The target is a DUF2023 domain-containing protein from Porphyromonas.

Target sequence: MGVLSHLTYEYHKKLRSLALYTFHSSLKGEVENWLCSRHIEYILQEVTPVKYNVFFGDGPCLDVIRHIGDDKPLAEYTPEEDFMLGIMLGYDRLEQCRRYQKRVDLSREIETH

Starting minibinder sequence: MSFVDIIRKYKDKSPREFFIAIALAVAAESEDEKLTNAVFEFLSKNHGFTYDELYRLYEELKKEFQ

In silico complex, binder last:
């Protein structure tokens, strides 16, 4: 709950537009109550029977997550989808550009082999 | 116009068009030459744009953030 509290604080202070929090399934009810009581929109993603992700933040950012697929594992995101996620999560933008090109280059090498 | 406003404007476009709009908005919002060059480079290399096309689109978006 400490990580969730910190991410929520950053969101309320407009230091981030989207947060991603990973937690044990035993906390599902507590996480949902925390966000609902604060009127924060969110998307839950079951990663495994005992592990969840929650995306929470601005509606337009959550719409991007829905367009990508709210059940899609992060490891399956395309380089384009991963780029947009990194930008929304507030990661260093120049580093996200470098990451994007690296992932595109890797995908081309795999396809040619 | 904010980065979030770009998401709203382009959410109904094709996935490719939406990604391009987001990438250009990142550059336009920053007004950072290094970041702009990085965005132009990967759009040109991977999506078939000329630098003239990218510059025109970028300048239009930049006006929206001014």
């Amino acid at each position: 709950m400490g990580v969730l509290s910190h991410l929520t604080y950053e969101y309320h202070k407009k230091l981030r537009s989207l947060a991603l929090y990973t937690f044990h399934s035993s906390l599902k009810g507590e996480v949902e109550n925390w966000l609902c009581s604060r009127h924060i929109e969110y998307i839950l993603q079951e990663v495994t029977p005992v592990k969840y992700n929650v995306f929470f933040g601005d509606g337009p950012c959550l719409d991007v997550i829905r367009h990508i697929g709210d059940d899609k594992p992060l490891a399956e995101y395309t380089p384009e989808e991963d780029f947009m996620l990194g930008i929304m999560l507030g990661y260093d933008r120049l580093e996200q550009c470098r990451r994007y090109q690296k992932r595109v280059d890797l995908s081309r090498e795999i396809e040619t082999h | 116009m904010s980065f979030v406003d770009i998401i709203r404007k382009y959410k109904d476009k094709s996935p490719r068009e939406f990604f391009i709009a987001i990438a250009l908005a990142v550059a336009a919002e920053s007004e950072d030459e290094k970041l702009t060059n990085a965005v132009f480079e990967f759009l040109s290399k991977n999506h078939g744009f000329t630098y003239d096309e990218l510059y025109r689109l970028y300048e239009e978006l930049k006006k929206e953030f001014q």

All structures and binding outcomes described here are computed predictions, with no experimental measurement behind them.

The first mutant has leucine in place of Phe18, a residue of the binder's second helix that rests against target Val64 and Met84. With this replacement, the complex is predicted to form more readily. Leucine keeps both partners, while binder Ala23 gains contact with target Phe83 and binder Ile7 leaves target Val64. A smaller hydrophobic side chain may let the helix settle more closely. This mutant becomes the parent, the best design so far, on which further replacements are made and judged.

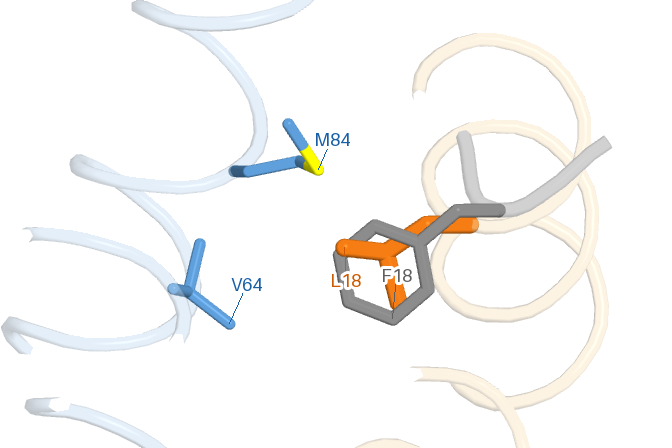
Leucine (orange) in place of binder Phe18 (gray), with target Val64 and Met84 (blue). In every panel, a dashed line is a polar contact in that particular model; the description keeps to bonds found in a majority of the models.

The next mutant has tyrosine in place of Phe19, which touches target Glu80, Phe83, Met84 and Tyr100, and glutamine in place of third-helix Leu35, which touches target Arg93 and Leu94. Modelling indicates impaired binding. Tyrosine keeps the old contacts and adds a hydrogen bond to target Tyr100, while glutamine loses Leu94. Placing polar groups in hydrophobic packing may cost more than the bond returns, though either replacement could be responsible.

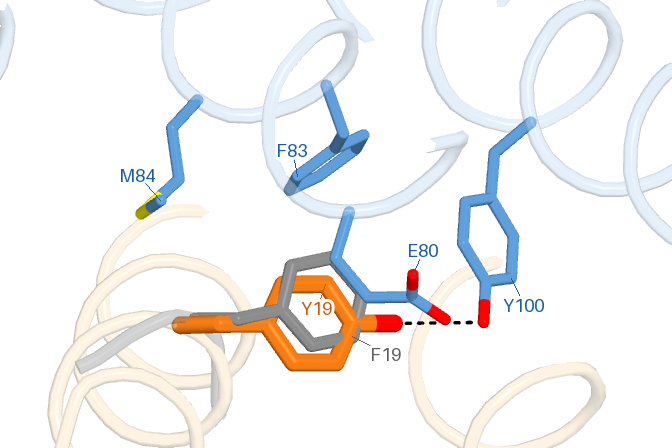
Tyrosine in place of binder Phe19, with target Glu80, Phe83, Met84 and Tyr100.

Arginine in place of Phe19 alters only the ring lying among target Glu80, Phe83, Met84 and Tyr100. This mutant's predicted affinity sinks far below the parent's. No reliable bound arrangement emerges, so new contacts cannot be described. A charged group is presumably hard to bury in this largely hydrophobic site, even with Glu80 nearby.

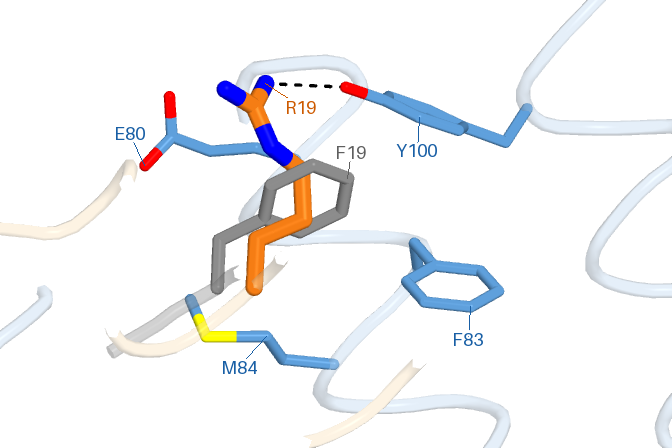
Arginine in place of binder Phe19, with target Glu80, Phe83, Met84 and Tyr100.

In the binder's first helix, alanine in place of Lys11 removes a side chain that only grazes target Asp63. Following this replacement, the binder is expected to hold the target about as tightly as the parent does. Alanine makes no lasting contact, which suggests that the lysine contributes little. The parent is retained.

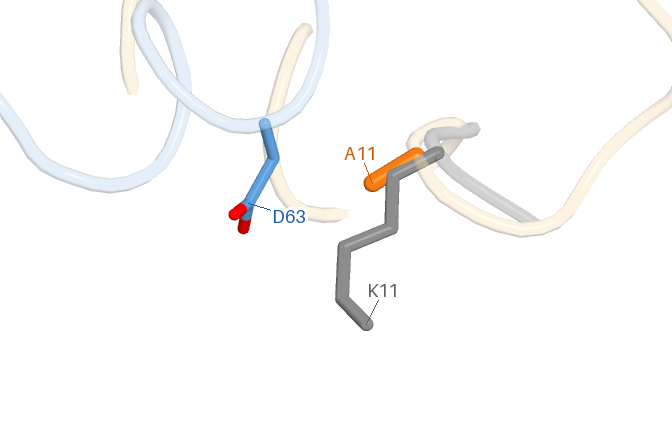
Alanine in place of binder Lys11, with target Asp63.

Isoleucine in place of Ala23 enlarges a second-helix residue that meets target Phe83. As a result, much predicted affinity is lost. Isoleucine still touches Phe83, but binder Phe42 separates from that ring and binder Ala38 from target Cys97. The branched side chain may wedge the third helix out of position, at a cost that new contacts elsewhere, with target Arg93 and Gln101, do not repay.

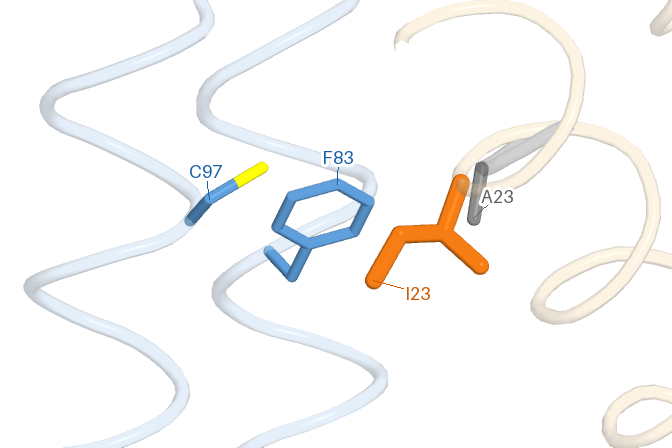
Isoleucine in place of binder Ala23, with target Phe83 and Cys97.

A first-helix double mutant carries tyrosine in place of Val4, which lies against target Pro60, and arginine in place of Lys11, which brushes target Asp63. With both replacements, the modelled complex forms less readily. Arginine makes a salt bridge to Asp63 and binder Lys13 gains a backbone hydrogen bond to target His67, but tyrosine only skims target Asp58 and Pro60. Poorer packing at position 4 may outweigh the polar gains, although the effects are not separated.

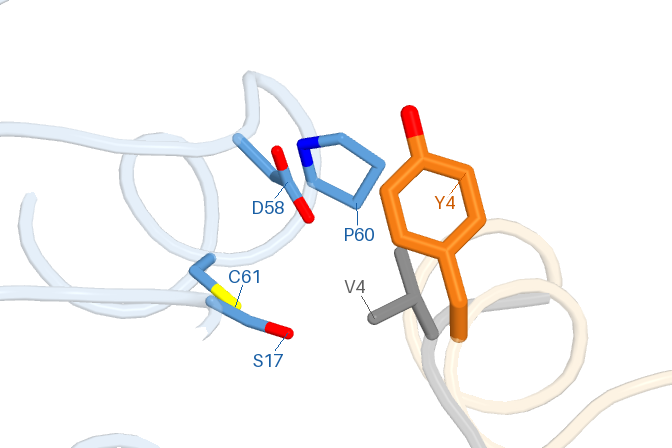
Tyrosine in place of binder Val4, with target Ser17, Asp58, Pro60 and Cys61.

At the start of the binder's second helix, isoleucine in place of Pro15 changes a residue with no stable target contact. The prediction is improved binding. Isoleucine reaches target His67, Ile68 and Met84, while binder Leu35 gives up target Leu94. The gain plausibly comes from extending the hydrophobic patch that binder Leu18 and Phe19 already form around Met84. This mutant becomes the parent.

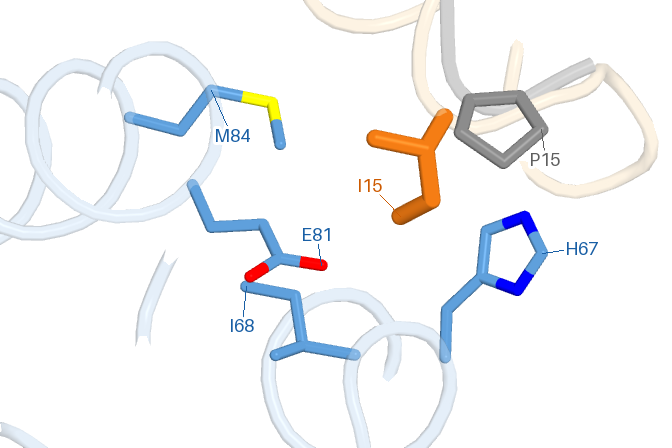
Isoleucine in place of binder Pro15, with target His67, Ile68, Glu81 and Met84.

The next mutant combines alanine in place of Val26, which contacts target Ile87 and Arg93, with isoleucine in place of Phe42, which contacts target Phe83, Cys97 and Tyr100. Its computed affinity rises above the parent's. Alanine sits against Arg93 and makes a backbone hydrogen bond to it, while isoleucine keeps only Tyr100. Binder Lys45 trades its salt bridge with target Asp105 for contact with target Gln101. Smaller side chains may seat the second and third helices better, but neither replacement can be credited alone. Both pass into the new parent.

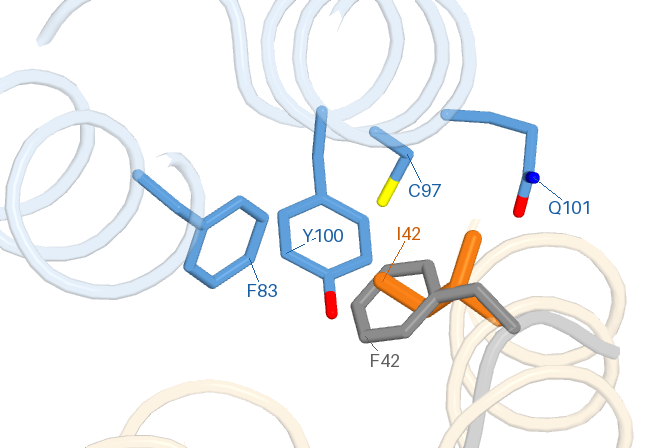
Isoleucine in place of binder Phe42, with target Phe83, Cys97, Tyr100 and Gln101.

Tryptophan in place of Ala26 then changes the residue newly hydrogen-bonded to target Arg93. Following this replacement, the binder is predicted to bind far less tightly. Tryptophan touches target Phe83, Ile87, Arg93 and Cys97, but the backbone hydrogen bond disappears, as does the salt bridge from binder Glu29 to Arg93. The large ring seems to gain its contacts by disrupting the polar interactions around that arginine.

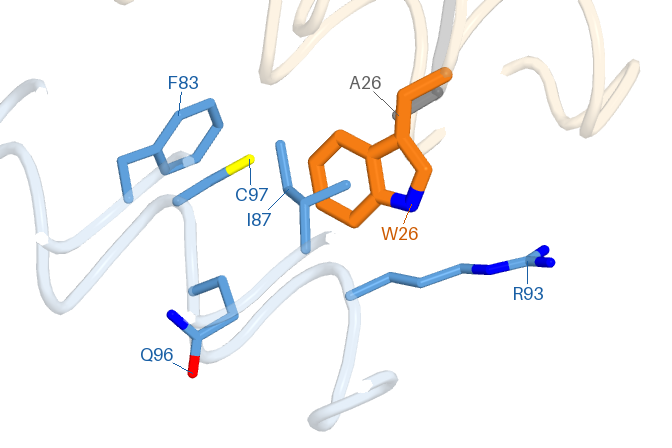
Tryptophan in place of binder Ala26, with target Phe83, Ile87, Arg93, Gln96 and Cys97.

Glutamate in place of Lys34 reverses a third-helix charge that lies just within reach of target Leu94. Predicted affinity is neither appreciably gained nor lost, and the parent stands. Glutamate settles against Leu94 and forms a salt bridge with target Arg98. Such a pair at the rim may do little more than replace favorable interactions with water.

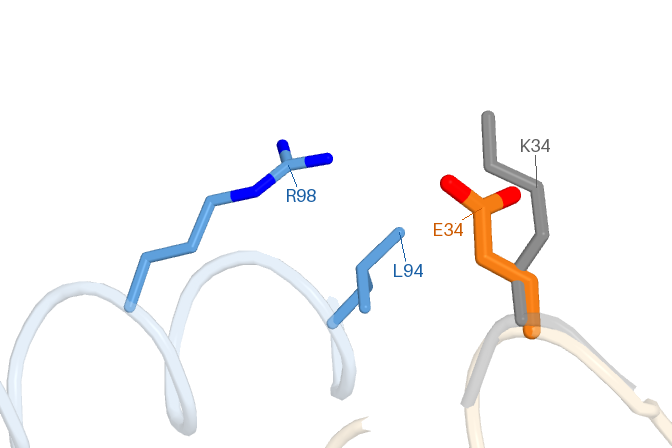
Glutamate in place of binder Lys34, with target Leu94 and Arg98.

Further along that helix, glutamate in place of Lys45 alters a residue resting on target Gln101. If the binder takes this replacement, the complex is expected to form about as readily. Glutamate only brushes target Gln101 and Arg108. Binder Asn46 loses its hydrogen bond to Gln101, while binder Ile42 gains target Cys97. These small shifts may cancel, and the lysine is kept.

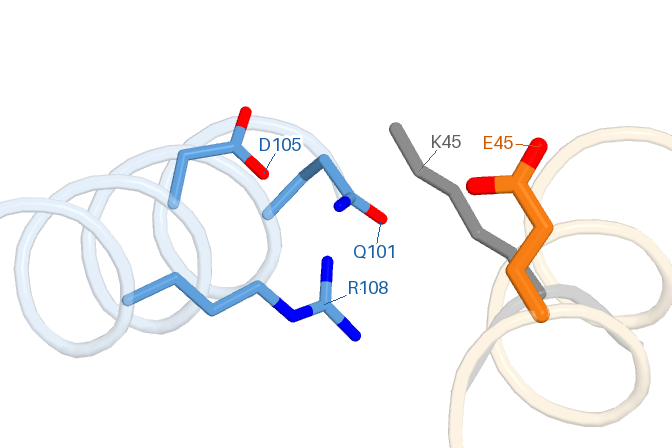
Glutamate in place of binder Lys45, with target Gln101, Asp105 and Arg108.

Another double mutant has tyrosine in place of Val4, now against target Asp58 and Pro60, and tyrosine in place of Ile15, against target His67, Ile68 and Met84. The calculation points to severely impaired binding. Binder Tyr4 keeps only Pro60, and Tyr15 touches target His67 and Glu81 but abandons Ile68 and Met84. A backbone hydrogen bond between binder Lys13 and His67 is also lost. Uncovering the hydrophobic patch is a likely cause, though Tyr4, present in an earlier unfavorable pair, may contribute.

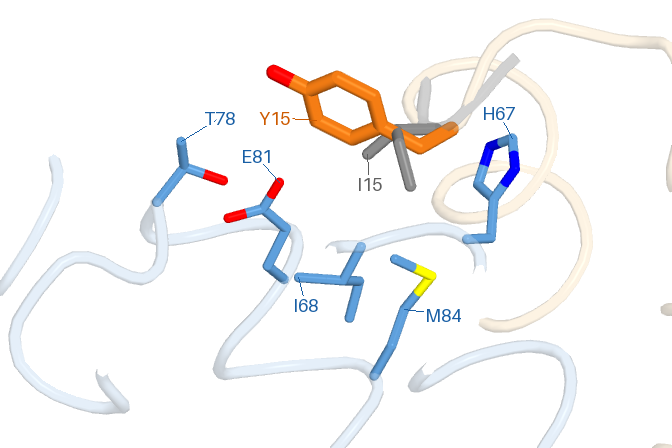
Tyrosine in place of binder Ile15, with target His67, Ile68, Thr78, Glu81 and Met84.

Aspartate in place of Asn46 puts a charge on a third-helix residue that hydrogen-bonds to target Gln101 and Arg108. This mutant's modelled affinity stays roughly level with the parent's. Aspartate forms a salt bridge with Arg108, and binder Glu41 takes over hydrogen bonding to Gln101. One polar arrangement apparently serves as well as the other, and the parent is unchanged.

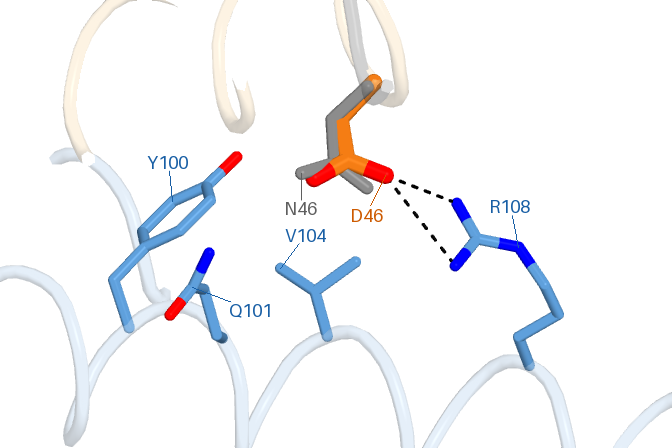
Aspartate in place of binder Asn46, with target Tyr100, Gln101, Val104 and Arg108.

Valine in place of Leu35 shortens a binder side chain lying along target Arg93. After this replacement, the binder is predicted to bind about as tightly as before. Valine preserves the contact, so a smaller hydrophobic residue seems sufficient here, but it is not carried forward.

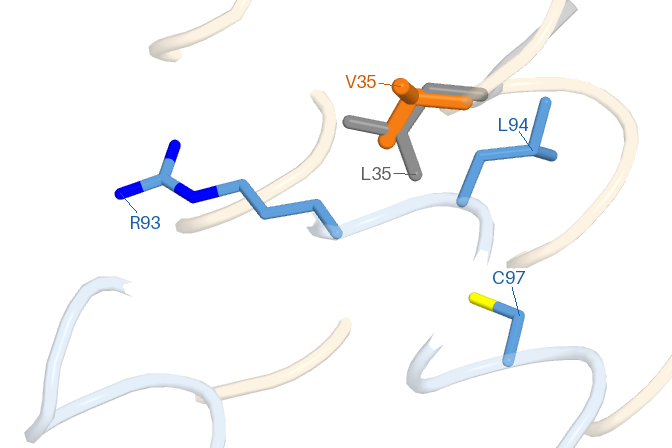
Valine in place of binder Leu35, with target Arg93, Leu94 and Cys97.

The next mutant pairs leucine in place of Val4, which touches target Asp58 and Pro60, with alanine in place of Lys13, a loop residue whose backbone hydrogen-bonds to target His67. The result is essentially no gain or loss of computed affinity. Leucine retains only Asp58, while alanine keeps the hydrogen bond, as befits an interaction made through the main chain. Neither replacement is adopted.

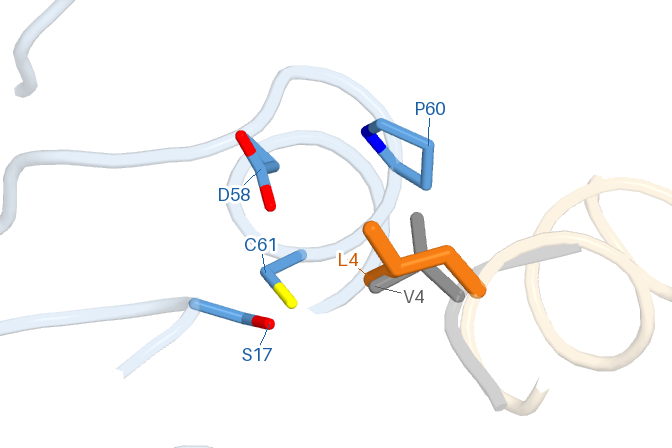
Leucine in place of binder Val4, with target Ser17, Asp58, Pro60 and Cys61.

Tryptophan in place of Arg8 changes another first-helix neighbor of target Pro60. With this replacement, the complex is predicted to form about as readily as the parent's. Tryptophan rests on the same proline and finds no further partner, so its ring may offer little beyond the aliphatic stem of arginine, which stays.

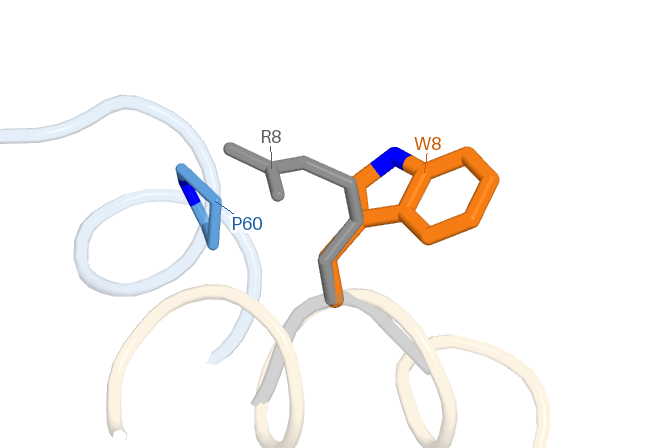
Tryptophan in place of binder Arg8, with target Pro60.

Glutamate in place of Ala26 returns to the residue that touches and hydrogen-bonds to target Arg93. Modelling shows essentially unaltered binding, and alanine remains. Glutamate exchanges the backbone hydrogen bond for a salt bridge with Arg93 and reaches target Ile87, while the binder's first helix gains contacts with target Ser17, Val64 and Met88. Position 26 can therefore accept more than a methyl group, perhaps provided the side chain is flexible and complements the arginine.

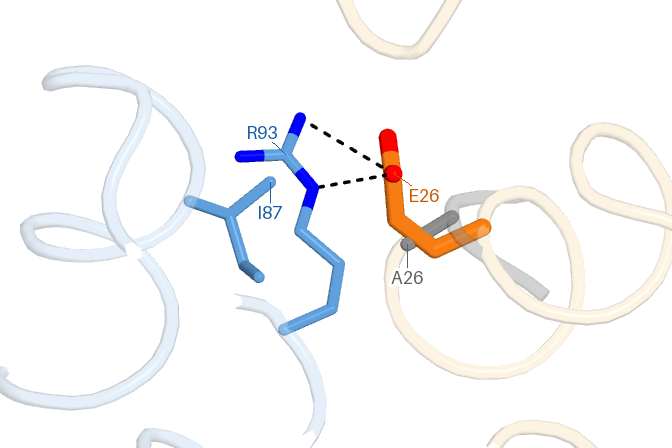
Glutamate in place of binder Ala26, with target Ile87 and Arg93.

Leucine in place of Val4, beside target Asp58 and Pro60, is now combined with valine in place of Leu35, beside target Arg93. The mutant's expected affinity stays about level with that of the parent, which is retained. Leucine again keeps only Asp58, and valine touches target Arg93 and Leu94. Binder Ala26 gains target Ile87, and binder Ile42 gains target Phe83 and Cys97. The contacts do not explain why this added packing brings no benefit.

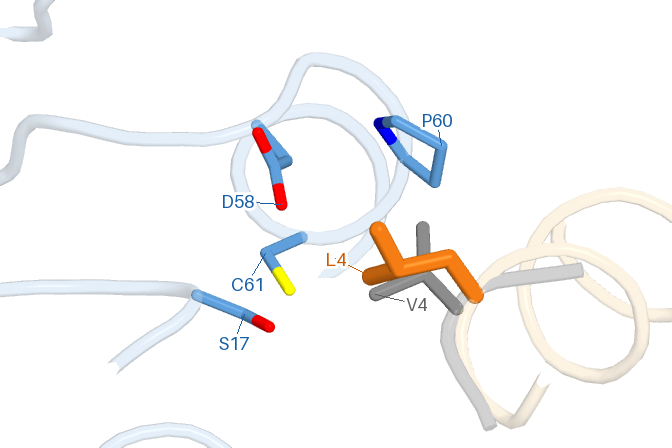
Leucine in place of binder Val4, with target Ser17, Asp58, Pro60 and Cys61.

Proline in place of Lys11 changes a first-helix residue in only glancing contact with target Asp63 and His67. Following this replacement, the binder is predicted to bind less tightly. Proline has no persistent target contact, binder Ile7 shifts from target Met88 to Val64, and binder Phe3 picks up Met88. Since alanine is tolerated here, the likely cause is the backbone: proline lacks an amide hydrogen and may distort the end of the helix.

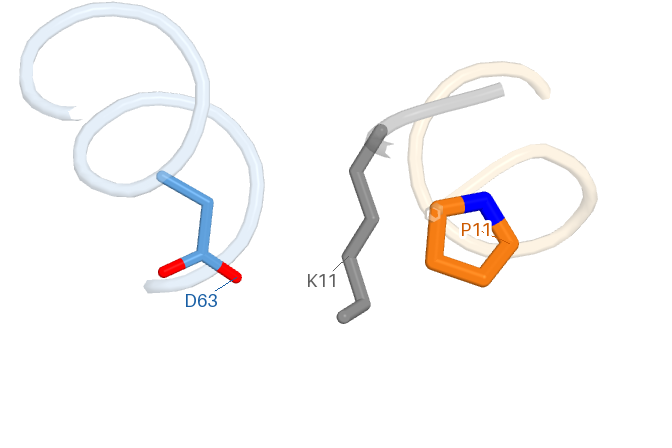
Proline in place of binder Lys11, with target Asp63.

The best design overall carries isoleucine in place of Pro15, leucine in place of Phe18, alanine in place of Val26 and isoleucine in place of Phe42. Its predicted binding is far better than that of the starting design, and its interface is modelled with confidence.

Final minibinder sequence: MSFVDIIRKYKDKSIRELFIAIALAAAAESEDEKLTNAVFEILSKNHGFTYDELYRLYEELKKEFQ

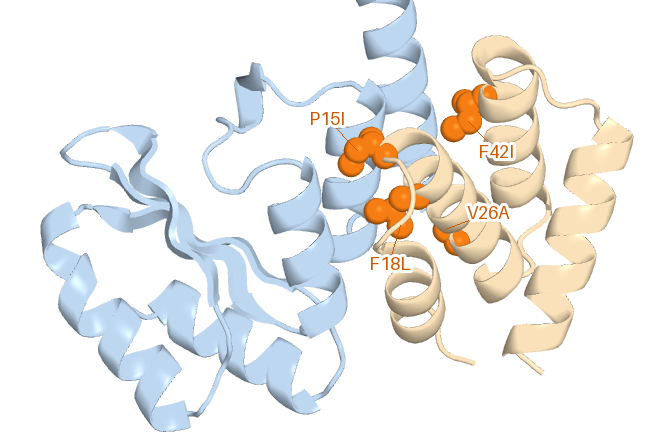
The whole final complex, with the target in pale blue, the binder in pale orange and the side chains that differ from the start as orange spheres.

The predictions favor a binder whose second helix covers the target's hydrophobic surface at Val64, Ile68, Phe83, Met84 and Ile87 with closely fitting side chains. That means aliphatic residues at binder positions 15, 18 and 22, phenylalanine at 19 and a residue as small as alanine at 23. Target Arg93 is best met by alanine or glutamate at binder position 26, a salt bridge from Glu29, and leucine or valine at 35. Isoleucine at 42, against target Tyr100, is favored in combination with the alanine at 26.

Around the edges, binder positions 8, 13, 34, 45 and 46 tolerate the replacements tried, and new salt bridges there bring no clear predicted gain. The predictions argue against arginine at binder position 19, branched bulk at 23, tryptophan at 26 and proline at 11. Tyrosine at 4, 15 or 19 and glutamine at 35 also warrant caution, although each appears only alongside another replacement.